# Binder variants against a PRC-barrel domain-containing protein

The target is a PRC-barrel domain-containing protein from Halobacteria.

Target sequence: MTVELSKGDREKTVVSGNERIGVVTDVRGGRAYVDPEWDNVDEGLRETLDWTEDDDAHTVEESAFATAQNDELRLRSDLF

Starting binder sequence: SDERPFERALRLNREVRVAVRAKRESGGSPAIEARIEELRRLVERESPGLERAIRRARGEDPSSARLMARILRNIRRLLAAN

Modelled complex:
Amino acid sequence: MTVELSKGDREKTVVSGNERIGVVTDVRGGRAYVDPEWDNVDEGLRETLDWTEDDDAHTVEESAFATAQNDELRLRSDLF
Amino acid sequence: SDERPFERALRLNREVRVAVRAKRESGGSPAIEARIEELRRLVERESPGLERAIRRARGEDPSSARLMARILRNIRRLLAAN
């Protein structure tokens, strides 16, 4: 089952395993725009999400989420 | 196999990451080099099917298409660097 993102998902925390990797600031075009918590985004996550600290924006495809519950958006564990 | 293209891309990505990590940590060995070469050939063989699946998904599930494309790019980048 695929999570479908909407503007209602703004301010939710993006989670991978036990780490809070950022907060959603906007949703558009089937992507969550995230303000990253860089200390929690390890090398594997950076590679899979294609995130570099110098990028203008950091996005997560809605298809990369496994669940959307309790103000959290949880990444699929099979991405890593 | 019954494996869907998305799941196949994810499995290939994991296998490539494991092999590359093993090479990086050990400095390489004939067994590790053989495994990486095996994965190169496998990715070449699987790429047309994955690319076709990405194209089919663009119209109906563009988020999945973009994610699959990102995963395939990552696989290729890891193999090219090692």
């Amino acid at each position: 089952m695929t999570v479908e993102l909407s503007k209602g998902d703004r301010e939710k925390t993006v989670v991978s395993g036990n780490e809070r990797i950022g907060v959603v600031t906007d949703v558009r075009g089937g992507r969550a725009y995230v303000d990253p918590e860089w200390d929690n985004v390890d090398e594997g996550l950076r590679e899979t999400l294609d995130w570099t600290e110098d990028d203008d924006a950091h996005t997560v495809e809605e298809s990369a989420f496994a669940t959307a519950q309790n103000d959290e958006l949880r990444l699929r564990s099979d991405l890593f | 196999s019954d494996e869907r293209p998305f799941e196949r891309a994810l499995r290939l990505n994991r296998e490539v990451r494991v092999a590359v990590r093993a090479k990086r940590e050990s400095g390489g060995s004939p067994a590790i080099e053989a495994r990486i070469e095996e994965l190169r050939r496998l990715v070449e063989r699987e790429s047309p099917g994955l690319e076709r699946a990405i194209r089919r998904a663009r119209g109906e599930d563009p988020s999945s298409a973009r994610l699959m494309a990102r995963i395939l790019r990552n696989i290729r980048r890891l193999l090219a660097a090692n």

All structures and binding outcomes here come from computation, not from measurement.

## 1. L10M/R17N

Flagging L10M/R17N: predicted to bind far more loosely than the incumbent, the starting design. Both positions lie on binder helix 1, where L10 rests against target D78 and L79, and R17 lies against target G44 and forms a salt bridge with target E47.

The variant cannot be placed reliably on the target. Methionine is more flexible than leucine, and asparagine lacks arginine's reach and charge, so either replacement could be responsible. Neither is kept.

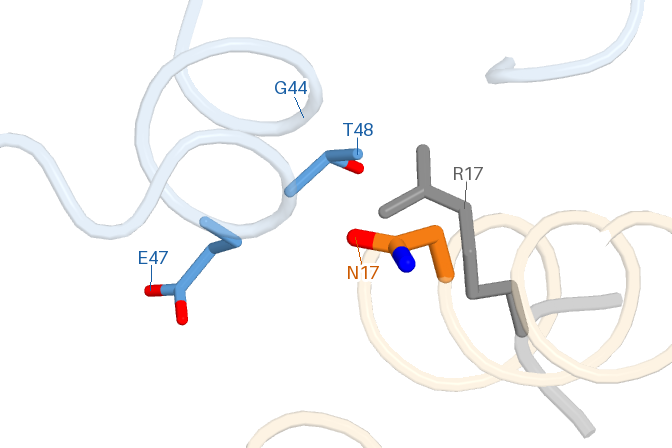
R17N beside target G44, E47 and T48, with the old side chain in gray, the new one in orange and target residues in blue. Only one of the repeated predictions is pictured each time, with dashes for its possible hydrogen bonds; some don't hold up in repeat predictions, and the text doesn't count them.

## 2. R70N/R73Y

Of the two, the incumbent and the R70N/R73Y variant, the better predicted binder is the incumbent, by a wide margin. On binder helix 3, R70 sits against target D50 in a salt bridge, while R73 only grazes the same aspartate.

No dependable binding arrangement emerges for the variant. Removing two positive charges near an acidic residue may be costly, as may the new side-chain shapes, but the paired replacements cannot be judged separately. The starting design stays.

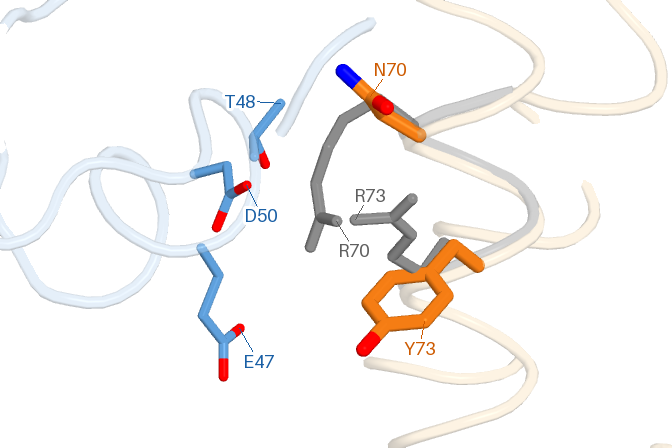
R70N/R73Y laid onto the earlier design's pose, with target E47, T48 and D50.

## 3. R70Y

In terms of predicted binding, R70Y is a large step backward from the incumbent. It removes the binder arginine that pairs with target D50, and the variant's position on the target becomes uncertain.

A change at position 70 alone is therefore enough to upset the modelled complex. The cause could be the lost salt bridge or a rigid aromatic ring fitting poorly where a flexible chain lay. The replacement is dropped.

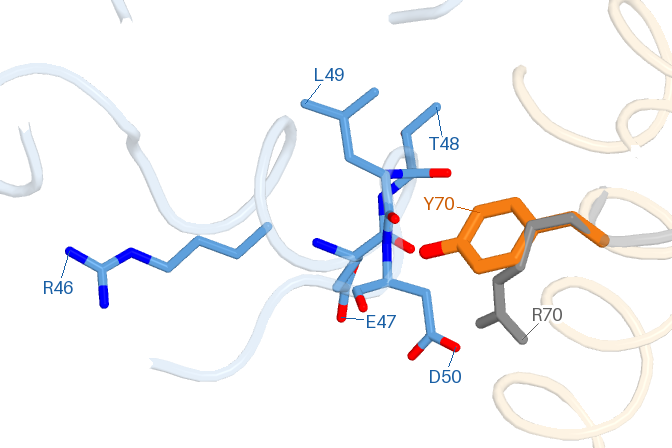
R70Y superimposed on the earlier design's pose, near target R46, E47, T48, L49 and D50.

## 4. E7R

With E7R, predicted engagement of the target intensifies. Neither glutamate nor arginine at this helix 1 position holds a steady contact with the target. The gains appear elsewhere: binder R14 hydrogen-bonds to the backbone of target F80, and binder R24 forms a salt bridge with target E47.

The effect seems indirect. Exchanging a negative charge for a positive one may suit this acidic target, or may shift how helix 1 settles against it. The E7R variant becomes the incumbent.

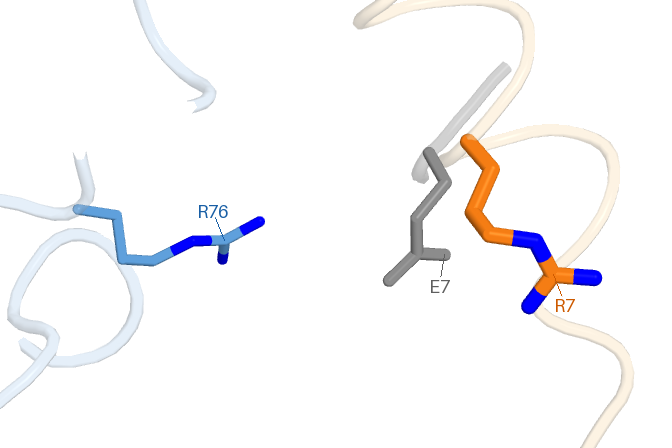
E7R shown with target R76.

## 5. F6L/R70Q

Flagging F6L/R70Q: expected to bind more tightly than the incumbent. On binder helix 1, F6 lay against target R76 in the starting design but has no steady contact in the incumbent; L6 just brushes target S63 and R76. On helix 3, R70 gives up its packing with target L49 and D50 and its salt bridge to the latter, and Q70 instead hydrogen-bonds to the backbone of target T48.

Elsewhere, binder E3 gains a salt bridge with target R76, and binder N13 moves its hydrogen bond from the backbone of target L79 to target T48. Binder R14 loses its bond to target F80. Binder S63 gains packing against target E62 but loses the bond from its own backbone to target S63.

The salt bridge to target D50 is thus dispensable in this setting. Glutamine may offer a reach and flexibility that asparagine and tyrosine lack, although the credit cannot be divided between the two replacements. Both are carried forward.

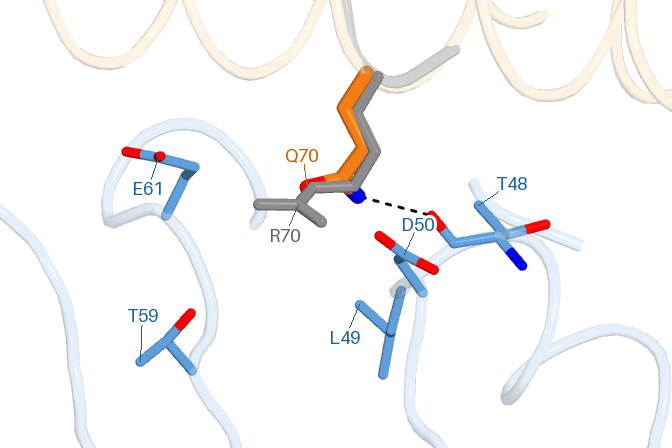
R70Q among target T48, L49, D50, T59 and E61.

## 6. V43A

Between the incumbent and the V43A variant, neither is predicted to be the better binder. Position 43 is on binder helix 2, and neither valine nor the smaller alanine keeps contact with the target. Binder R14 regains its hydrogen bond to the backbone of target F80, without a discernible benefit. V43 stays.

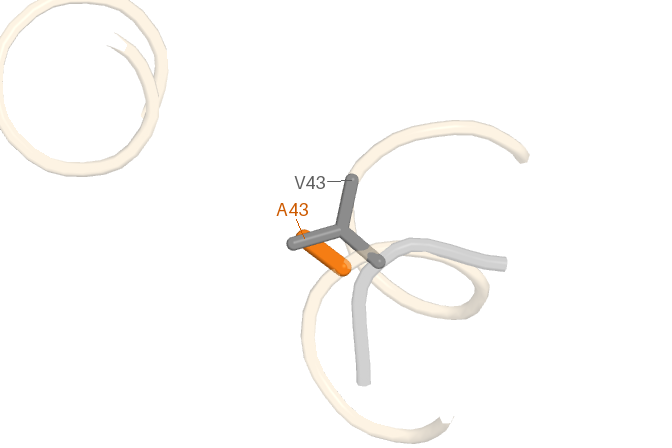
V43A, with no target residue close enough to draw.

## 7. D61T

For modelled binding, D61T is neither a gain nor a loss relative to the incumbent. D61, in a binder loop, only skims target S63, and threonine makes no lasting contact. That marginal touch and the negative charge appear to matter little. The incumbent is retained.

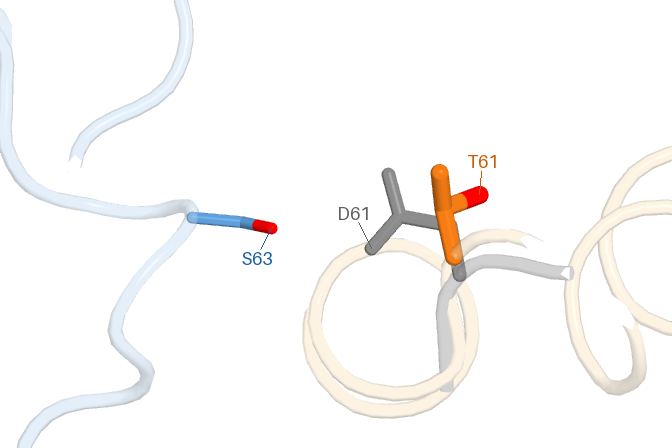
D61T near target S63.

## 8. R45G

Computed engagement of the target by the R45G variant persists essentially unchanged. Neither residue at this binder helix 2 position has a stable partner on the target. Glycine generally makes a helix less stable, but no such cost shows in this outcome. The replacement is not taken up.

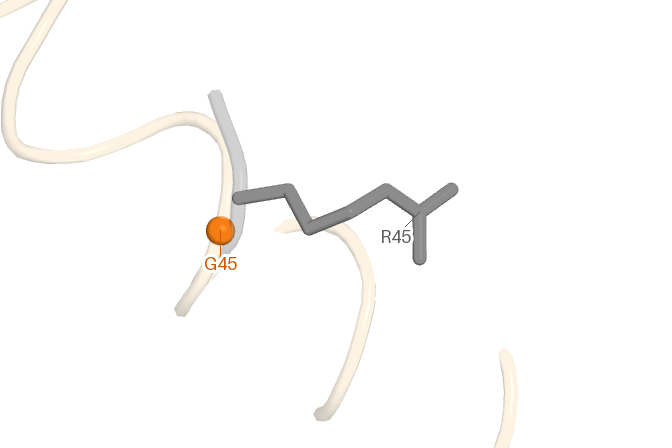
R45G, with no target residue within drawing range.

## 9. L10N

Flagging L10N: predicted to be much looser than the incumbent. Binder L10 nestles against target D78 and L79, whereas the asparagine variant finds no convincing seat on the target.

Asparagine is near leucine in size but polar, so the likely loss is nonpolar packing against target L79. This single replacement marks position 10 as sensitive, though it does not settle which change mattered in trial 1. L10 remains.

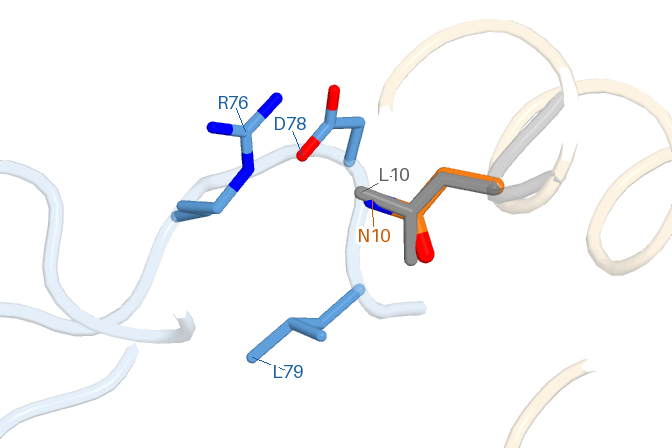
L10N laid onto the earlier design's pose, with target R76, D78 and L79.

## 10. R24K

Of the incumbent and the R24K variant, neither comes out ahead in predicted binding. R24, on binder helix 1, forms salt bridges with target E43 and E47 in the incumbent. The shorter lysine keeps the charge but holds no steady contact.

These salt bridges seem to add little, perhaps because they are exposed to water or because a nearby positive charge suffices. The incumbent keeps R24.

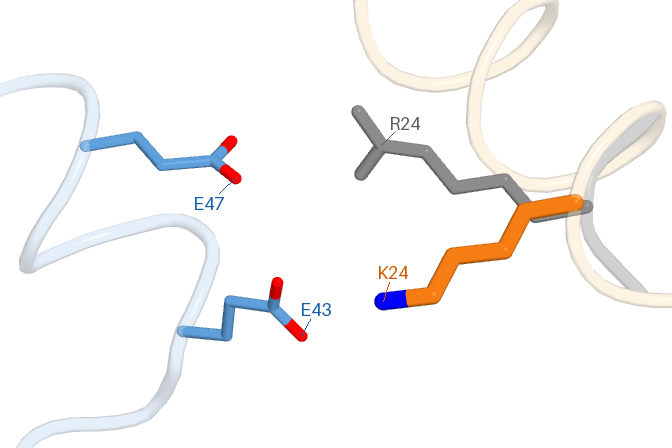
R24K with target E43 and E47.

## 11. R66Y

In terms of expected binding, R66Y is a major step backward. R66, on binder helix 3, hydrogen-bonds to the backbone of target G29, lies against target R31 and E61, and forms a salt bridge with that glutamate. The tyrosine variant yields no trustworthy complex.

Tyrosine would remove the close approach of like charges with target R31, but any relief appears outweighed. It cannot form the salt bridge and probably cannot reproduce arginine's hydrogen-bond geometry. R66 is retained.

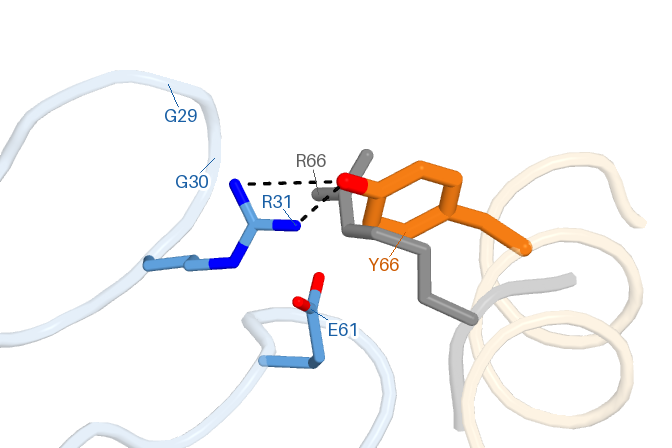
R66Y beside target G29, G30, R31 and E61.

## 12. V43A/G49D

With V43A/G49D, modelled engagement of the target stays about the same. Both positions belong to binder helix 2 and lack steady target contacts before and after. Together with trials 6 and 8, this suggests that the sampled positions on this helix have little say in binding. Neither replacement is carried forward.

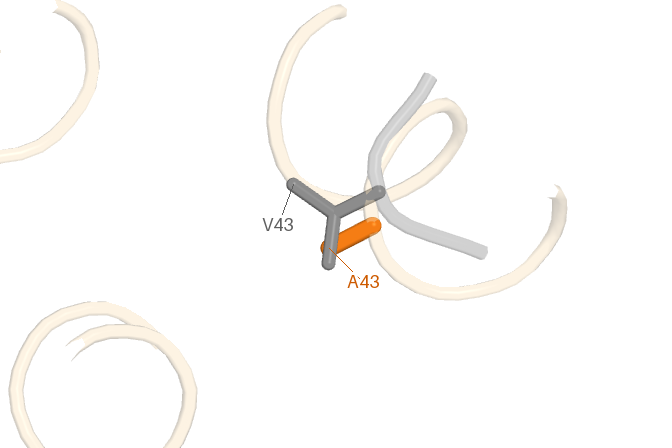
The V43A replacement, with no target residue near enough to appear.

## 13. L10H

Flagging L10H: computed to bind far more weakly than the incumbent. The binder leucine that meets target D78 and L79 gives way to a flat, polar ring, and the variant has no well-defined placement. As with asparagine, the inference is that a polar side chain substitutes poorly for compact hydrocarbon here. The incumbent stands.

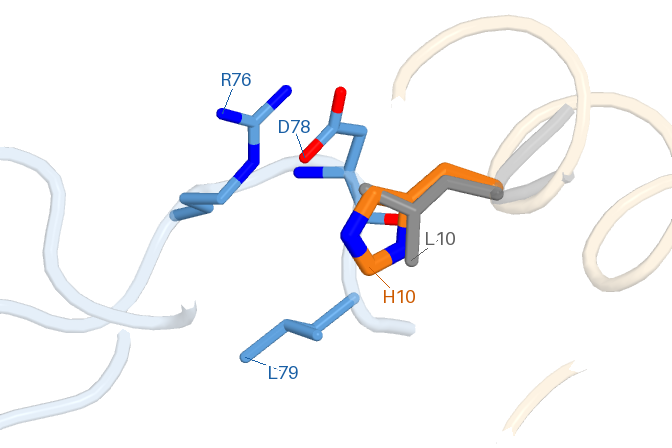
L10H superimposed on the earlier design's pose, near target R76, D78 and L79.

## 14. L10I

Of the two, the incumbent and the L10I variant, the better predicted binder is the incumbent. Isoleucine at binder position 10 still contacts target D78 and L79, and the setback is milder than with asparagine or histidine.

The unchanged partners do not explain the loss. Isoleucine branches closer to the backbone and may fit less snugly, which would make shape important alongside hydrophobicity. Leucine is kept.

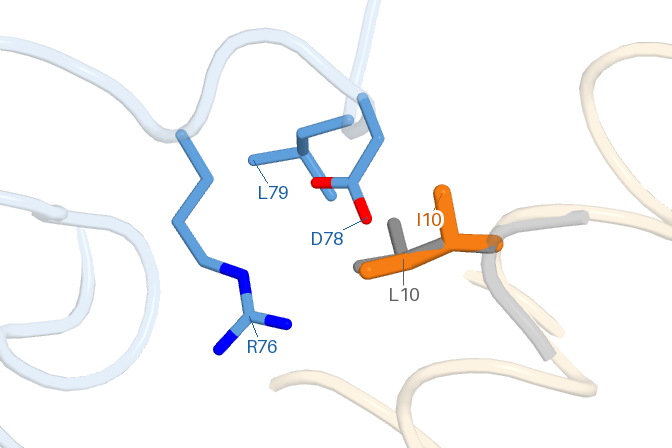
L10I with target R76, D78 and L79.

## 15. R17F

In terms of predicted binding, R17F is an improvement over the incumbent. At this stage R17, on binder helix 1, lies against target G44 and F80 and hydrogen-bonds to the latter's backbone. Phenylalanine forfeits that bond, keeps both packing partners and extends to target E43 and E47.

Elsewhere, binder L6 settles against target R76 and binder R77 gains a salt bridge with target E47, while binder S63 loses its packing with target E62. Because target G44 has no side chain, it plausibly leaves a shallow space that a ring can cover, bordered by target F80 and the carbon portions of the glutamates. R17F joins the incumbent.

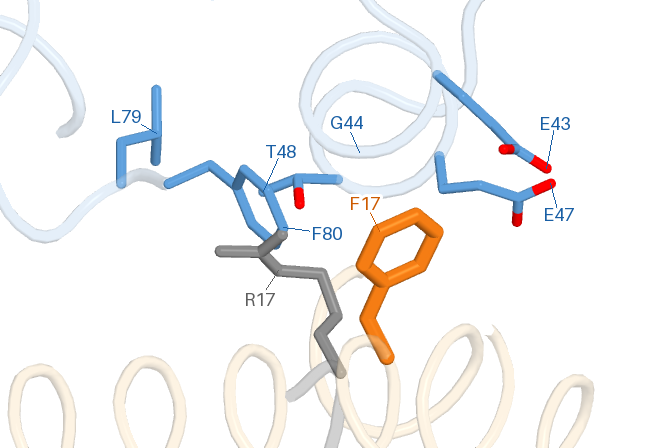
R17F among target E43, G44, E47, T48, L79 and F80.

## 16. L6Q/S63H

With L6Q/S63H, predicted engagement of the target wanes sharply. In the incumbent, L6 on helix 1 leans on target R76. Binder S63, on helix 3, hydrogen-bonds to target E61 and S63 and to the backbone of target E62 and S63.

The variant cannot be positioned with confidence. Histidine is probably too bulky for serine's close hydrogen bonds, but glutamine at position 6 may also contribute. Both replacements are dropped.

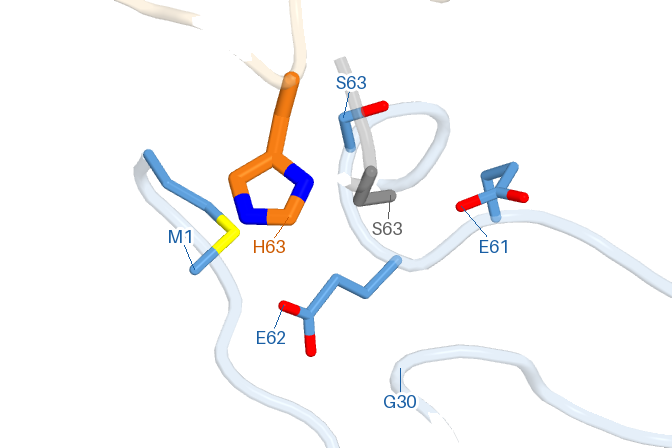
Binder S63H beside target M1, G30, E61, E62 and S63.

## The best design

The best design in the series is the trial 15 variant, which carries F6L/E7R/R17F/R70Q. It is predicted to bind far better than the start, and its interface is modelled with confidence.

Final binder sequence: SDERPLRRALRLNREVFVAVRAKRESGGSPAIEARIEELRRLVERESPGLERAIRRARGEDPSSARLMAQILRNIRRLLAAN

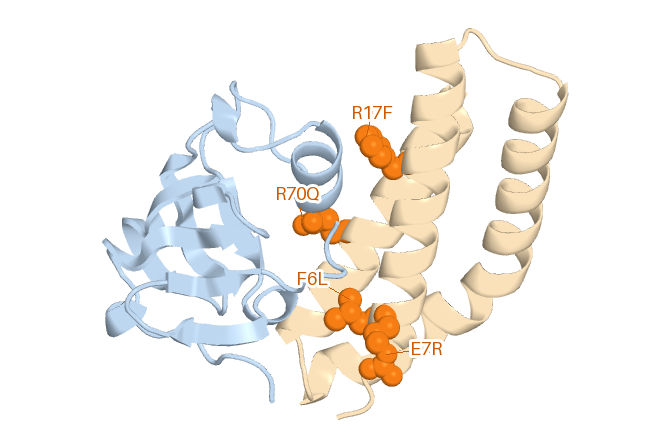
The whole final complex, with the target in pale blue, the binder in pale orange and the side chains that differ from the start as orange spheres.

## What the predictions favor

Binder helices 1 and 3 carry the interface. On helix 1, the predictions favor nonpolar side chains of particular shapes: leucine at position 10 against target R76, D78 and L79, and phenylalanine at 17 over target G44 and its neighbors. Around them, binder E3 and L6 meet target R76, binder N13 bonds to target T48, and binder R14 bonds to the backbone of target F80. Arginine is preferred to glutamate at 7, despite having no steady contact.

On helix 3, they favor polar side chains of suitable reach. Arginine at 66 serves target E61 and the backbone of target G29. A small hydrogen-bonding serine at 63 appears to suit the target stretch from E61 to S63, and glutamine at 70 reaches the backbone of target T48, though the evidence for both comes from paired replacements.

The changes to avoid are polar residues at binder position 10 and, less severely, isoleucine there; tyrosine at 66 or 70; and the pairs L10M/R17N, R70N/R73Y and L6Q/S63H. The replacements tried at 24, 43, 45, 49 and 61 make little predicted difference. Although the target is acidic, not every salt bridge needs preserving, and at some positions the predictions favor a well-placed ring or neutral hydrogen-bond donor over an arginine.